Nanobody design against the TopBP1-A BRCT domain

The target was a BRCT domain of Xenopus laevis DNA topoisomerase 2-binding protein 1-A.

Target sequence: SKEETLKERRFQLSSLDPQERIDYSQLIEELGGVVIEKQCFDPSCTHIVVGHPLRNEKYLASMAAGKWVLHRSYLEACRAAKRFIQEEDYEW

Starting nanobody, numbered sequentially along the chain: QVQLVETGGGLVQPGGSLRLSCTASGFTVSTRANSWYRQAPGKQRELVAVITPRGGRTNYTDSVRGRFTISRDNTKNMVYLQMNSLKPEDTAVYYCNVAQNNSWGQGTQVTVSS

Here is the predicted structure of the unmutated complex.
């Protein structure tokens, strides 16, 4: 094996309306990711996708922990590509 | 072995400025999220600022937003915190750190006093 660990993408969704949350949750699961339904920060997440651009300290700890904090356009790009794409251009 | 050394602290009057430096060894600063924390006497250490790897996105605790700027110099393997418009409540020992590192340097003392 080239890697000793499995890399699972675990998403939390923030600042999205209810219909968007349902749509993006379904997309994430279709592409093989896991959606964490917990509303408060879960340290097991790898990705936080944010619907509304809002500068605030809410995401500070997540960023310091090395989590991806991404604009929702990441998921739209993944939808178009039919796979999870590279995250860096979508950092919020 | 990750090692982090903080410098640049000092005594300054309210409204003044200081630039803190974080010298890193054992890793390349652009490959991990870098952060500054501070600890005031009798208080818990608090996260102040972060800069992400590669893309260099920054974020700040609300009390310093607009006054402090975190930055990175990849050629020197250093991270900085520019602190402007300093207030007495910014008095603390400041520490830098990186994602997933459990050890702390000695920190650098910043004192803002009239």
């Amino acid at each position: 094996s080239k890697e000793e660990t499995l890399k699972e993408r675990r998403f939390q969704l923030s600042s999205l309306d209810p219909q968007e949350r349902i749509d993006y949750s379904q997309l994430i699961e279709e592409l093989g990711g896991v959606v964490i339904e917990k509303q408060c920060f879960d340290p097991s997440c790898t990705h936080i996708v944010v619907g509304h651009p809002l500068r605030n300290e809410k995401y500070l700890a997540s960023m310091a922990a090395g989590k991806w904090v991404l604009h929702r356009s990441y998921l739209e790009a993944c939808r178009a590509a039919k796979r999870f794409i590279q995250e860096e251009d979508y950092e919020w | 072995q990750v090692q982090l050394v903080e410098t640049g602290g000092g005594l300054v009057q309210p409204g003044g400025s200081l630039r803190l430096s974080c010298t890193a060894s054992g890793f390349t600063v652009s490959t991990r999220a870098n952060s500054w924390y501070r600890q005031a006497p009798g208080k818990q250490r608090e996260l102040v600022a972060v800069i992400t790897p590669r893309g260099g996105r920054t974020n700040y605790t609300d009390s310093v937003r607009g006054r402090f700027t975190i930055s990175r110099d990849n050629t020197k393997n250093m991270v900085y915190l520019q602190m402007n418009s300093l207030k007495p409540e910014d008095t603390a020992v400041y520490y830098c750190n990186v994602a997933q590192n459990n050890s702390w340097g000695q920190g650098t003392q910043v004192t803002v006093s009239s």

All structures and outcomes here were computed, and none was checked by experiment.

Round 1. The p.Thr52Ile/p.Asn59Asp variant was predicted to bind far worse than the starting design, which remained the current lead. In the binder's CDR2, Thr52 had hydrogen-bonded to target Glu91, and Asn59 to the backbone of target Asn56. The variant could not be placed reliably, but both replacement side chains lack a hydrogen-bond donor, a possible cause.

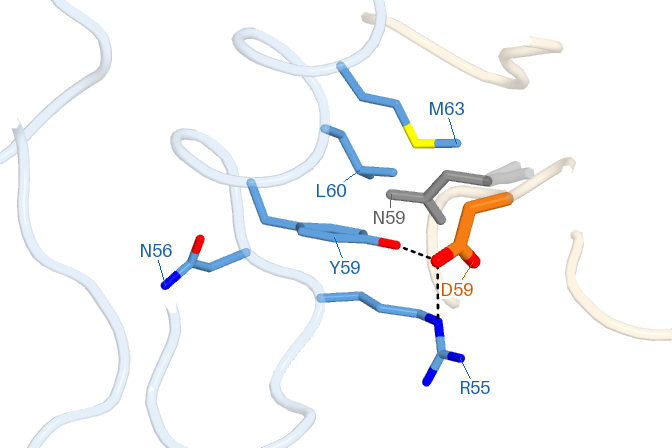
The p.Asn59Asp mutation near target Asn56, Leu60 and Met63, with the old side chain gray, the new one orange and target residues blue. Here and below, any dashes link polar atoms that lie close in one sampled model; the text follows the consensus of the predictions, so the two can differ.

Round 2. With p.Pro53Tyr/p.Arg54Lys, the nanobody was predicted to bind far worse. In CDR2, Lys54 kept the arginine's salt bridge to target Glu88, while Tyr53 only grazed target Trp68. Binder Arg57 gained a salt bridge to target Glu91, but binder Thr52 lost hold of that residue. Removing the rigid proline may have disturbed the loop.

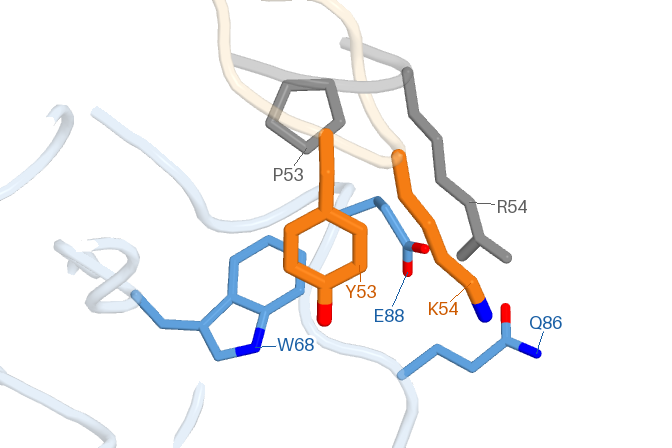
The p.Pro53Tyr/p.Arg54Lys mutations near target Trp68 and Glu88.

Round 3. The p.Ala33His/p.Gly55Pro variant was predicted to bind better and became the current lead. In CDR1, Ala33 had rested on target Ala64; the larger histidine reached target Met63, Gly66 and Trp68 and hydrogen-bonded to Glu91. In CDR2, Pro55 lay against target Glu88 and Pro53 settled on target Trp68, although Arg54 lost its salt bridge. Wider coverage or a stiffer loop could account for the gain.

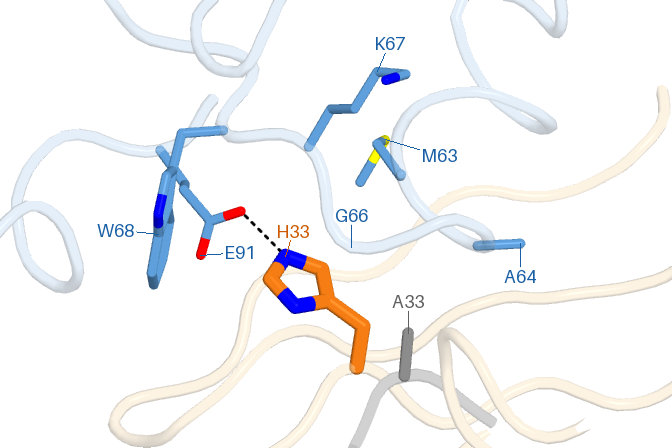
The p.Ala33His mutation among target Met63, Gly66, Trp68 and Glu91.

Round 4. Carrying p.Val50Ser/p.Arg57Tyr, the binder was predicted to bind far worse than the current lead, and no dependable complex emerged. In CDR2, Val50 had covered Leu60, Met63 and Ala64 on a target helix, a nonpolar patch probably ill suited to serine. Arg57 had lain along target Glu91 and Trp92, supplying a positive charge that tyrosine lacks.

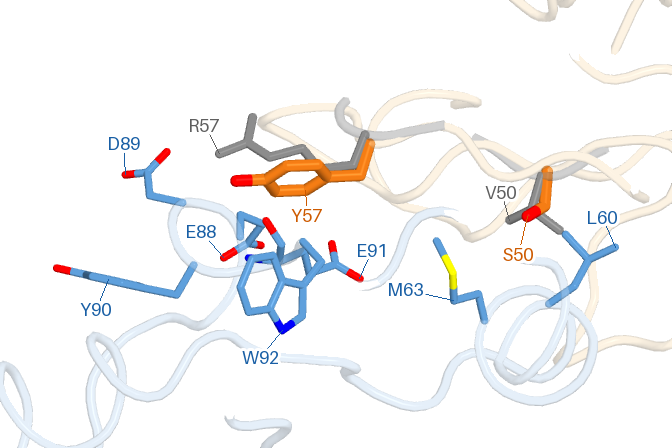
The p.Val50Ser/p.Arg57Tyr mutations laid onto the lead's pose, near target Leu60, Met63, Glu91 and Trp92.

Round 5. The p.Thr52Asn/p.Arg57Ser pair was predicted to bind far worse. Binder Asn52 still touched target Glu91 but lost the threonine's hydrogen bond. Binder Ser57 bonded to the backbone of target Trp92 instead of Glu91, and was seemingly too short to reproduce the arginine's packing against both.

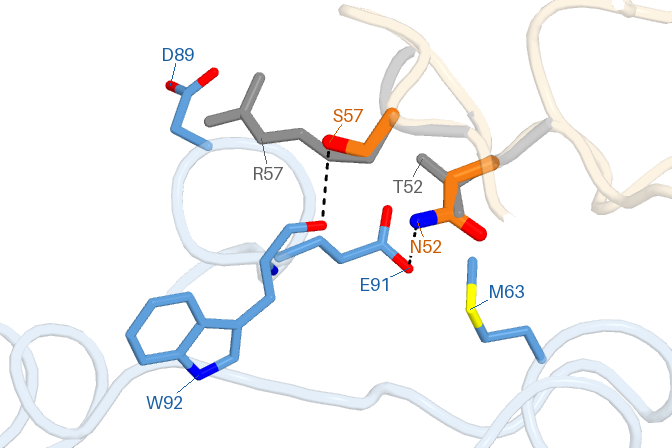
The p.Thr52Asn/p.Arg57Ser mutations beside target Glu91 and Trp92.

Round 6. After p.His33Asn/p.Asn59Phe, the design was predicted to bind far worse. Binder Asn33 stayed against target Gly66 and hydrogen-bonded to the Met63 backbone, giving up Trp68 and Glu91. Binder Phe59 touched only target Met63, losing Leu60 and the bond to Asn56. Binder Arg54 gained a salt bridge to target Glu91, while Thr52 and Pro53 lost their contacts. This round alone could not assign the loss to either mutation.

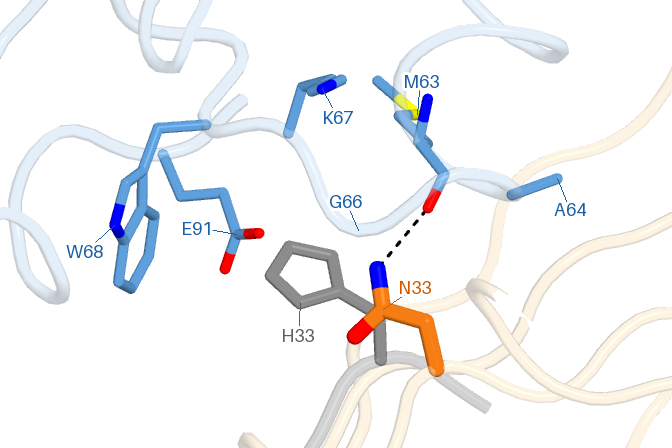
The p.His33Asn mutation near target Met63, Gly66, Trp68 and Glu91.

Round 7. The p.Val50Leu/p.Pro53Leu variant was predicted to bind far worse, with no reliable docking position. Leucine preserved the nonpolar character of binder position 50, but its extra length may have crowded the target helix. The other mutation removed the proline that had rested on target Trp68.

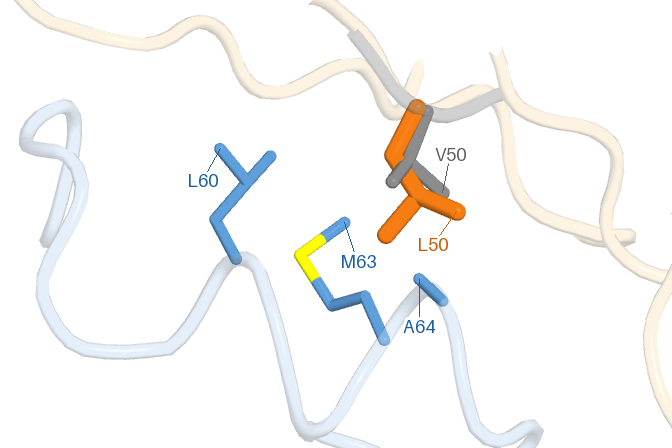
The p.Val50Leu mutation laid onto the lead's pose, facing target Leu60, Met63 and Ala64.

Round 8. With p.Arg54Ala/p.Arg57Ala, the nanobody was predicted to bind worse. Binder position 54 only brushed target Glu88, before and after. Binder Ala57 still touched target Glu91 but lost the backbone hydrogen bond and the contact with Trp92, and binder His33 also lost its bond to Glu91. Removing two positive charges beside this acidic loop plausibly contributed.

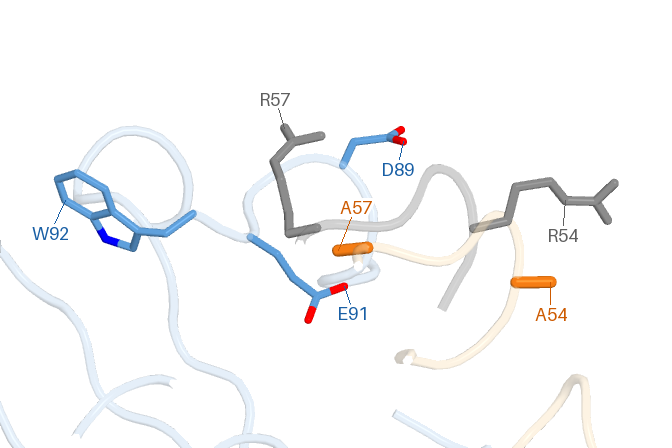
The p.Arg54Ala/p.Arg57Ala mutations near target Asp89, Glu91 and Trp92.

Round 9. The p.Asn59Arg/p.Gln100Ala design was predicted to bind worse. Binder Arg59 kept target Met63 and reached Trp92, hydrogen-bonding to its backbone, but left Asn56 and Leu60. In CDR3, Ala100 lost the glutamine's marginal contact with target Ala65. The new bond apparently did not replace the asparagine's hold on the helix.

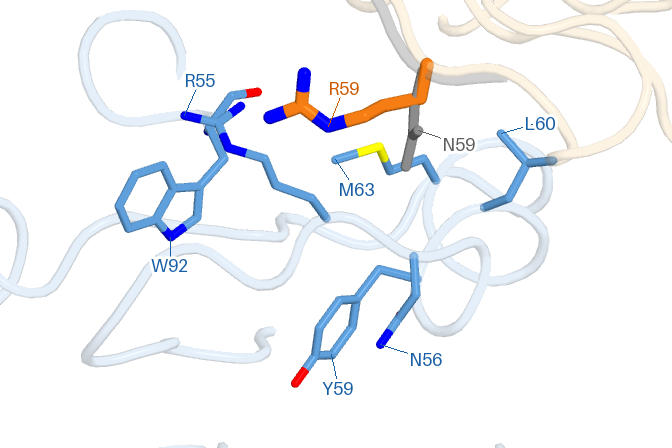
The p.Asn59Arg mutation near target Asn56, Leu60, Met63 and Trp92.

Round 10. Combining p.Ser35Arg/p.Val50Tyr gave a variant predicted to bind far worse, without a trustworthy pose. Ser35 in CDR1 had just skimmed target Ala64, which binder Val50 also contacted. Two bulky replacements may have left too little room for the helix.

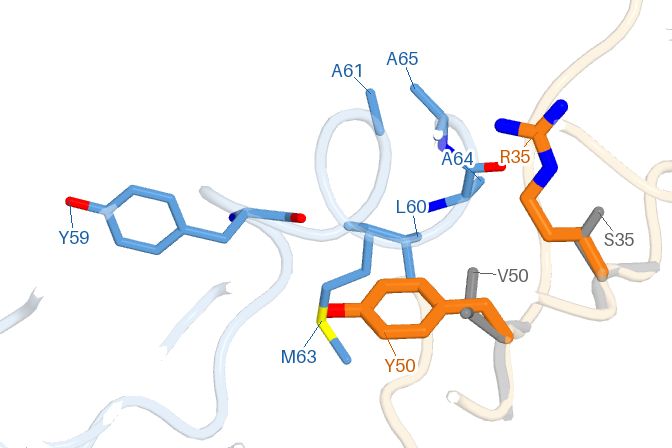
The p.Ser35Arg/p.Val50Tyr mutations laid onto the lead's pose, near target Leu60, Met63 and Ala64.

Round 11. The p.Pro55Tyr/p.Ala99Val variant was predicted to bind worse. In CDR3, Val99 met target Ala65 as alanine had. Binder Tyr55 exchanged packing on target Glu88 for a hydrogen bond to Asp89, and binder Arg54 regained its salt bridge to Glu88. However, binder His33 and Pro53 both left target Trp68, and His33 also left Met63, losses that may have outweighed the polar gains.

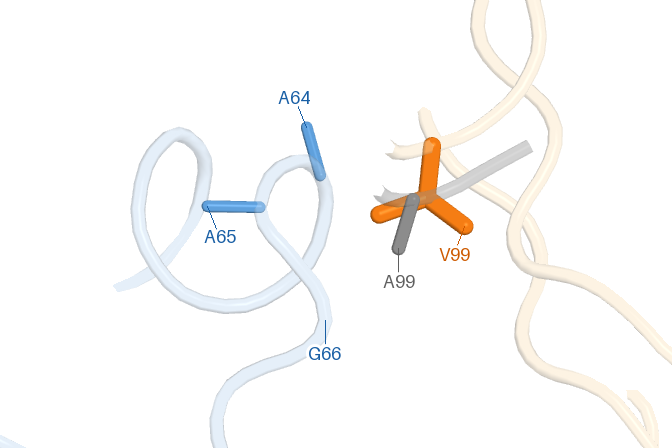
The p.Ala99Val mutation beside target Ala64, Ala65 and Gly66.

Round 12. With p.Ser35Asp/p.Pro55Ile, the binder was predicted to bind far worse, and its placement was uncertain. Aspartate may have put an unpartnered charge near target Ala64, while isoleucine removed the backbone constraint of the proline that had touched target Glu88.

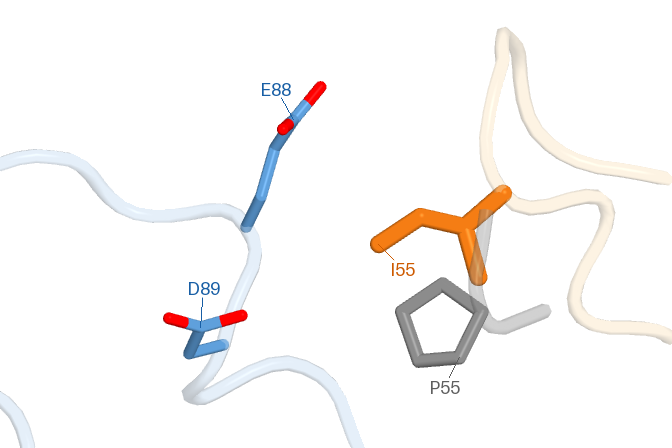
The p.Pro55Ile mutation near target Glu88 and Asp89.

Round 13. The p.Pro53Arg/p.Ala99Leu pair was predicted to bind far worse. Binder Pro53 had contacted target Trp68, and binder Ala99 target Ala65. Both replacements were much larger, which suggested crowding, but the complex was too uncertain to show it.

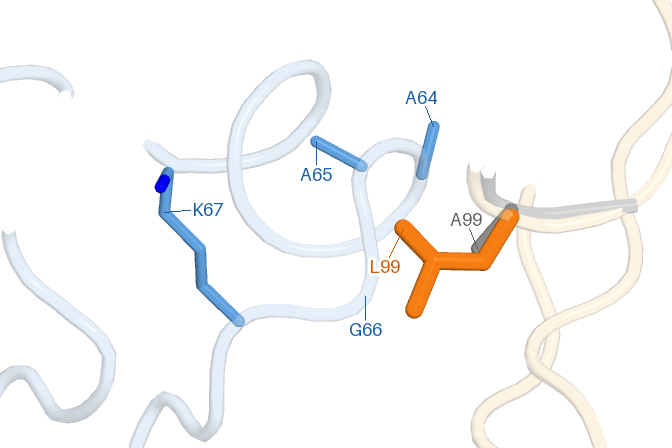
The p.Ala99Leu mutation laid onto the lead's pose, near target Ala64, Ala65 and Gly66.

Round 14. The p.Val50Leu/p.Asn59Thr variant was predicted to bind far worse and again lacked a credible pose. Both binder positions had packed against target Leu60 and Met63. Threonine might not reach the backbone of target Asn56, though Leu50, shared with round 7, was equally suspect.

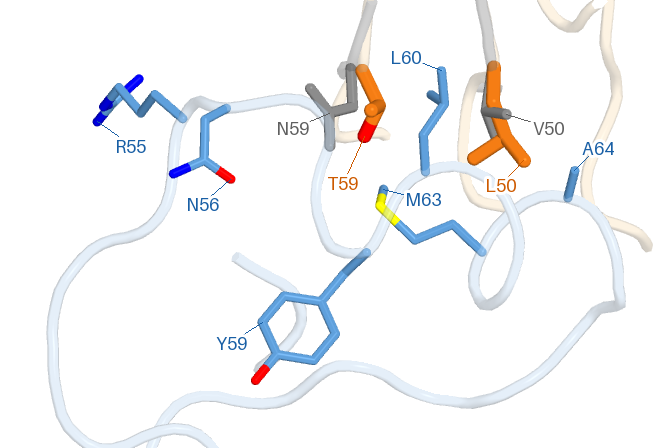
The p.Val50Leu/p.Asn59Thr mutations laid onto the lead's pose, near target Asn56, Leu60 and Met63.

Round 15. Given p.Thr52Arg/p.Pro55Arg, the nanobody was predicted to bind far worse. Binder Arg52 packed against target Met63 and Glu91, trading its hydrogen bond to Glu91 for one to the Trp92 backbone. Binder Arg55 and Arg54 formed salt bridges with target Asp89 and Glu88, respectively. Meanwhile, binder His33 and Pro53 left target Trp68, and binder Asn59 lost its bond to target Asn56. Extra charge pairing apparently could not offset the altered fit.

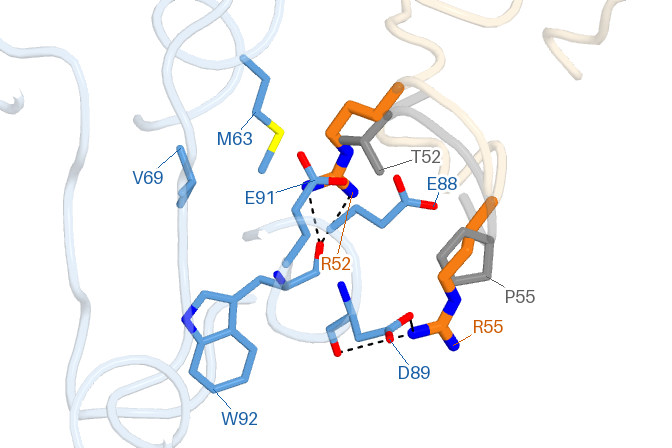
The p.Thr52Arg/p.Pro55Arg mutations near target Met63, Asp89, Glu91 and Trp92.

Round 16. The p.His33Gln/p.Thr52Lys design was predicted to bind far worse. Binder Lys52 touched target Met63 and replaced the hydrogen bond to Glu91 with a salt bridge. Binder Gln33 retained only target Gly66, with no hydrogen bond, and binder Pro53 left target Trp68. The thinner contact at position 33 may have mattered more than the new charge pair.

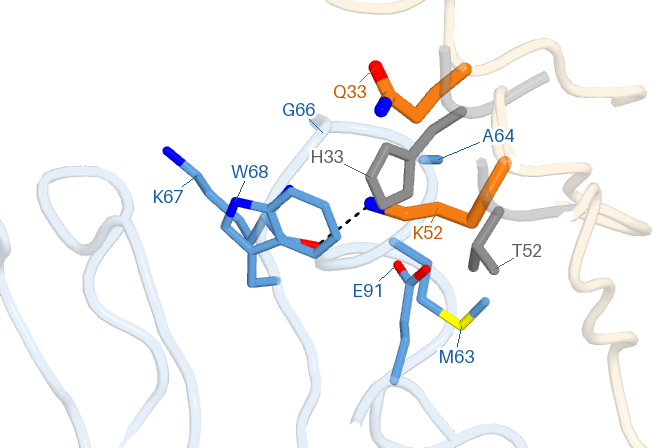
The p.His33Gln/p.Thr52Lys mutations near target Met63, Gly66, Trp68 and Glu91.

Round 17. With p.His33Asn/p.Ala99Ser, the nanobody was predicted to bind better and became the current lead. Binder Asn33 again gave up target Trp68 and Glu91, staying on Gly66 and hydrogen-bonding to the Met63 backbone. Binder Ser99 kept the contact with target Ala65. Binder Thr52 and Pro53 lost their contacts, but Arg54 took over, lying against target Trp68 and Glu88 and forming a salt bridge with Glu91. Asn33 had made the same contacts in round 6, which suggests that Phe59 was the liability there, although a benefit from Ser99 could also explain the difference.

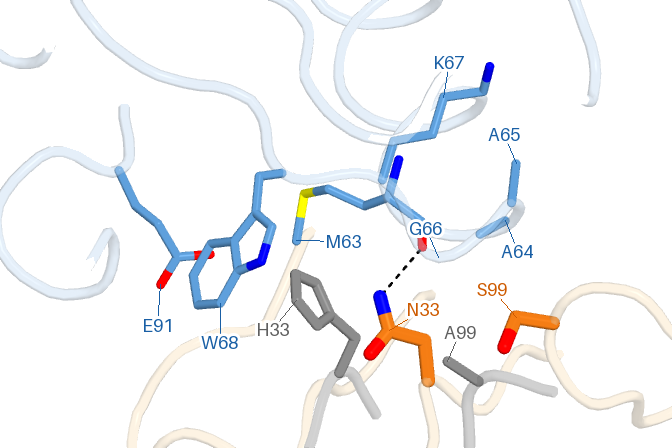
The p.His33Asn/p.Ala99Ser mutations near target Met63, Ala65, Gly66 and Trp68.

The round 17 design was the best overall, differing from the start by p.Ala33Asn/p.Gly55Pro/p.Ala99Ser. It was predicted to bind better than the starting nanobody, with moderate confidence in the modelled interface.

Final sequence: QVQLVETGGGLVQPGGSLRLSCTASGFTVSTRNNSWYRQAPGKQRELVAVITPRPGRTNYTDSVRGRFTISRDNTKNMVYLQMNSLKPEDTAVYYCNVSQNNSWGQGTQVTVSS

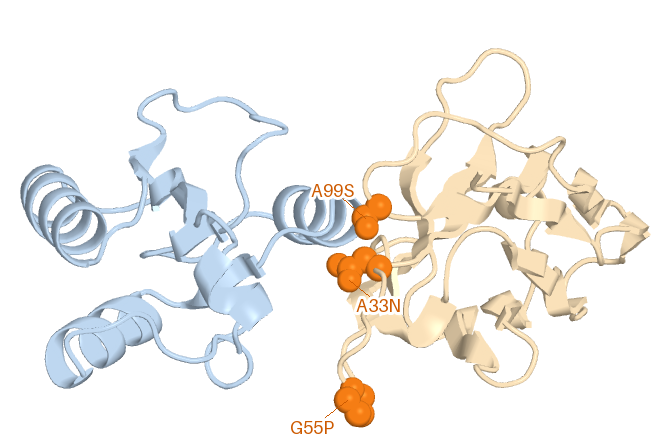
The final complex, with the target pale blue, the binder pale orange and side chains that differ from the start as orange spheres.

Because mutations were always paired, preferences at single positions remained inferences. The predictions favored a close nonpolar fit over target Leu60, Met63 and Ala64, supplied by binder Val50 and framework Leu47. Around it, they favored compact polar binder residues: Asn33 bonding to the target Met63 backbone, Asn59 to target Asn56, and a small serine at 99 against target Ala65. At the target's acidic loop, they favored binder Arg54 and Arg57, both paired with Glu91 in the final model, with Arg54 also covering Trp68.

The predictions argued against replacing binder Val50 or Asn59, placing charge at 35, or adding bulk at 99. They also favored retaining binder Thr52, Pro53 and Pro55, perhaps for loop shape, since none was a main contact in the final model. Added salt bridges were not enough when the surrounding contacts slipped.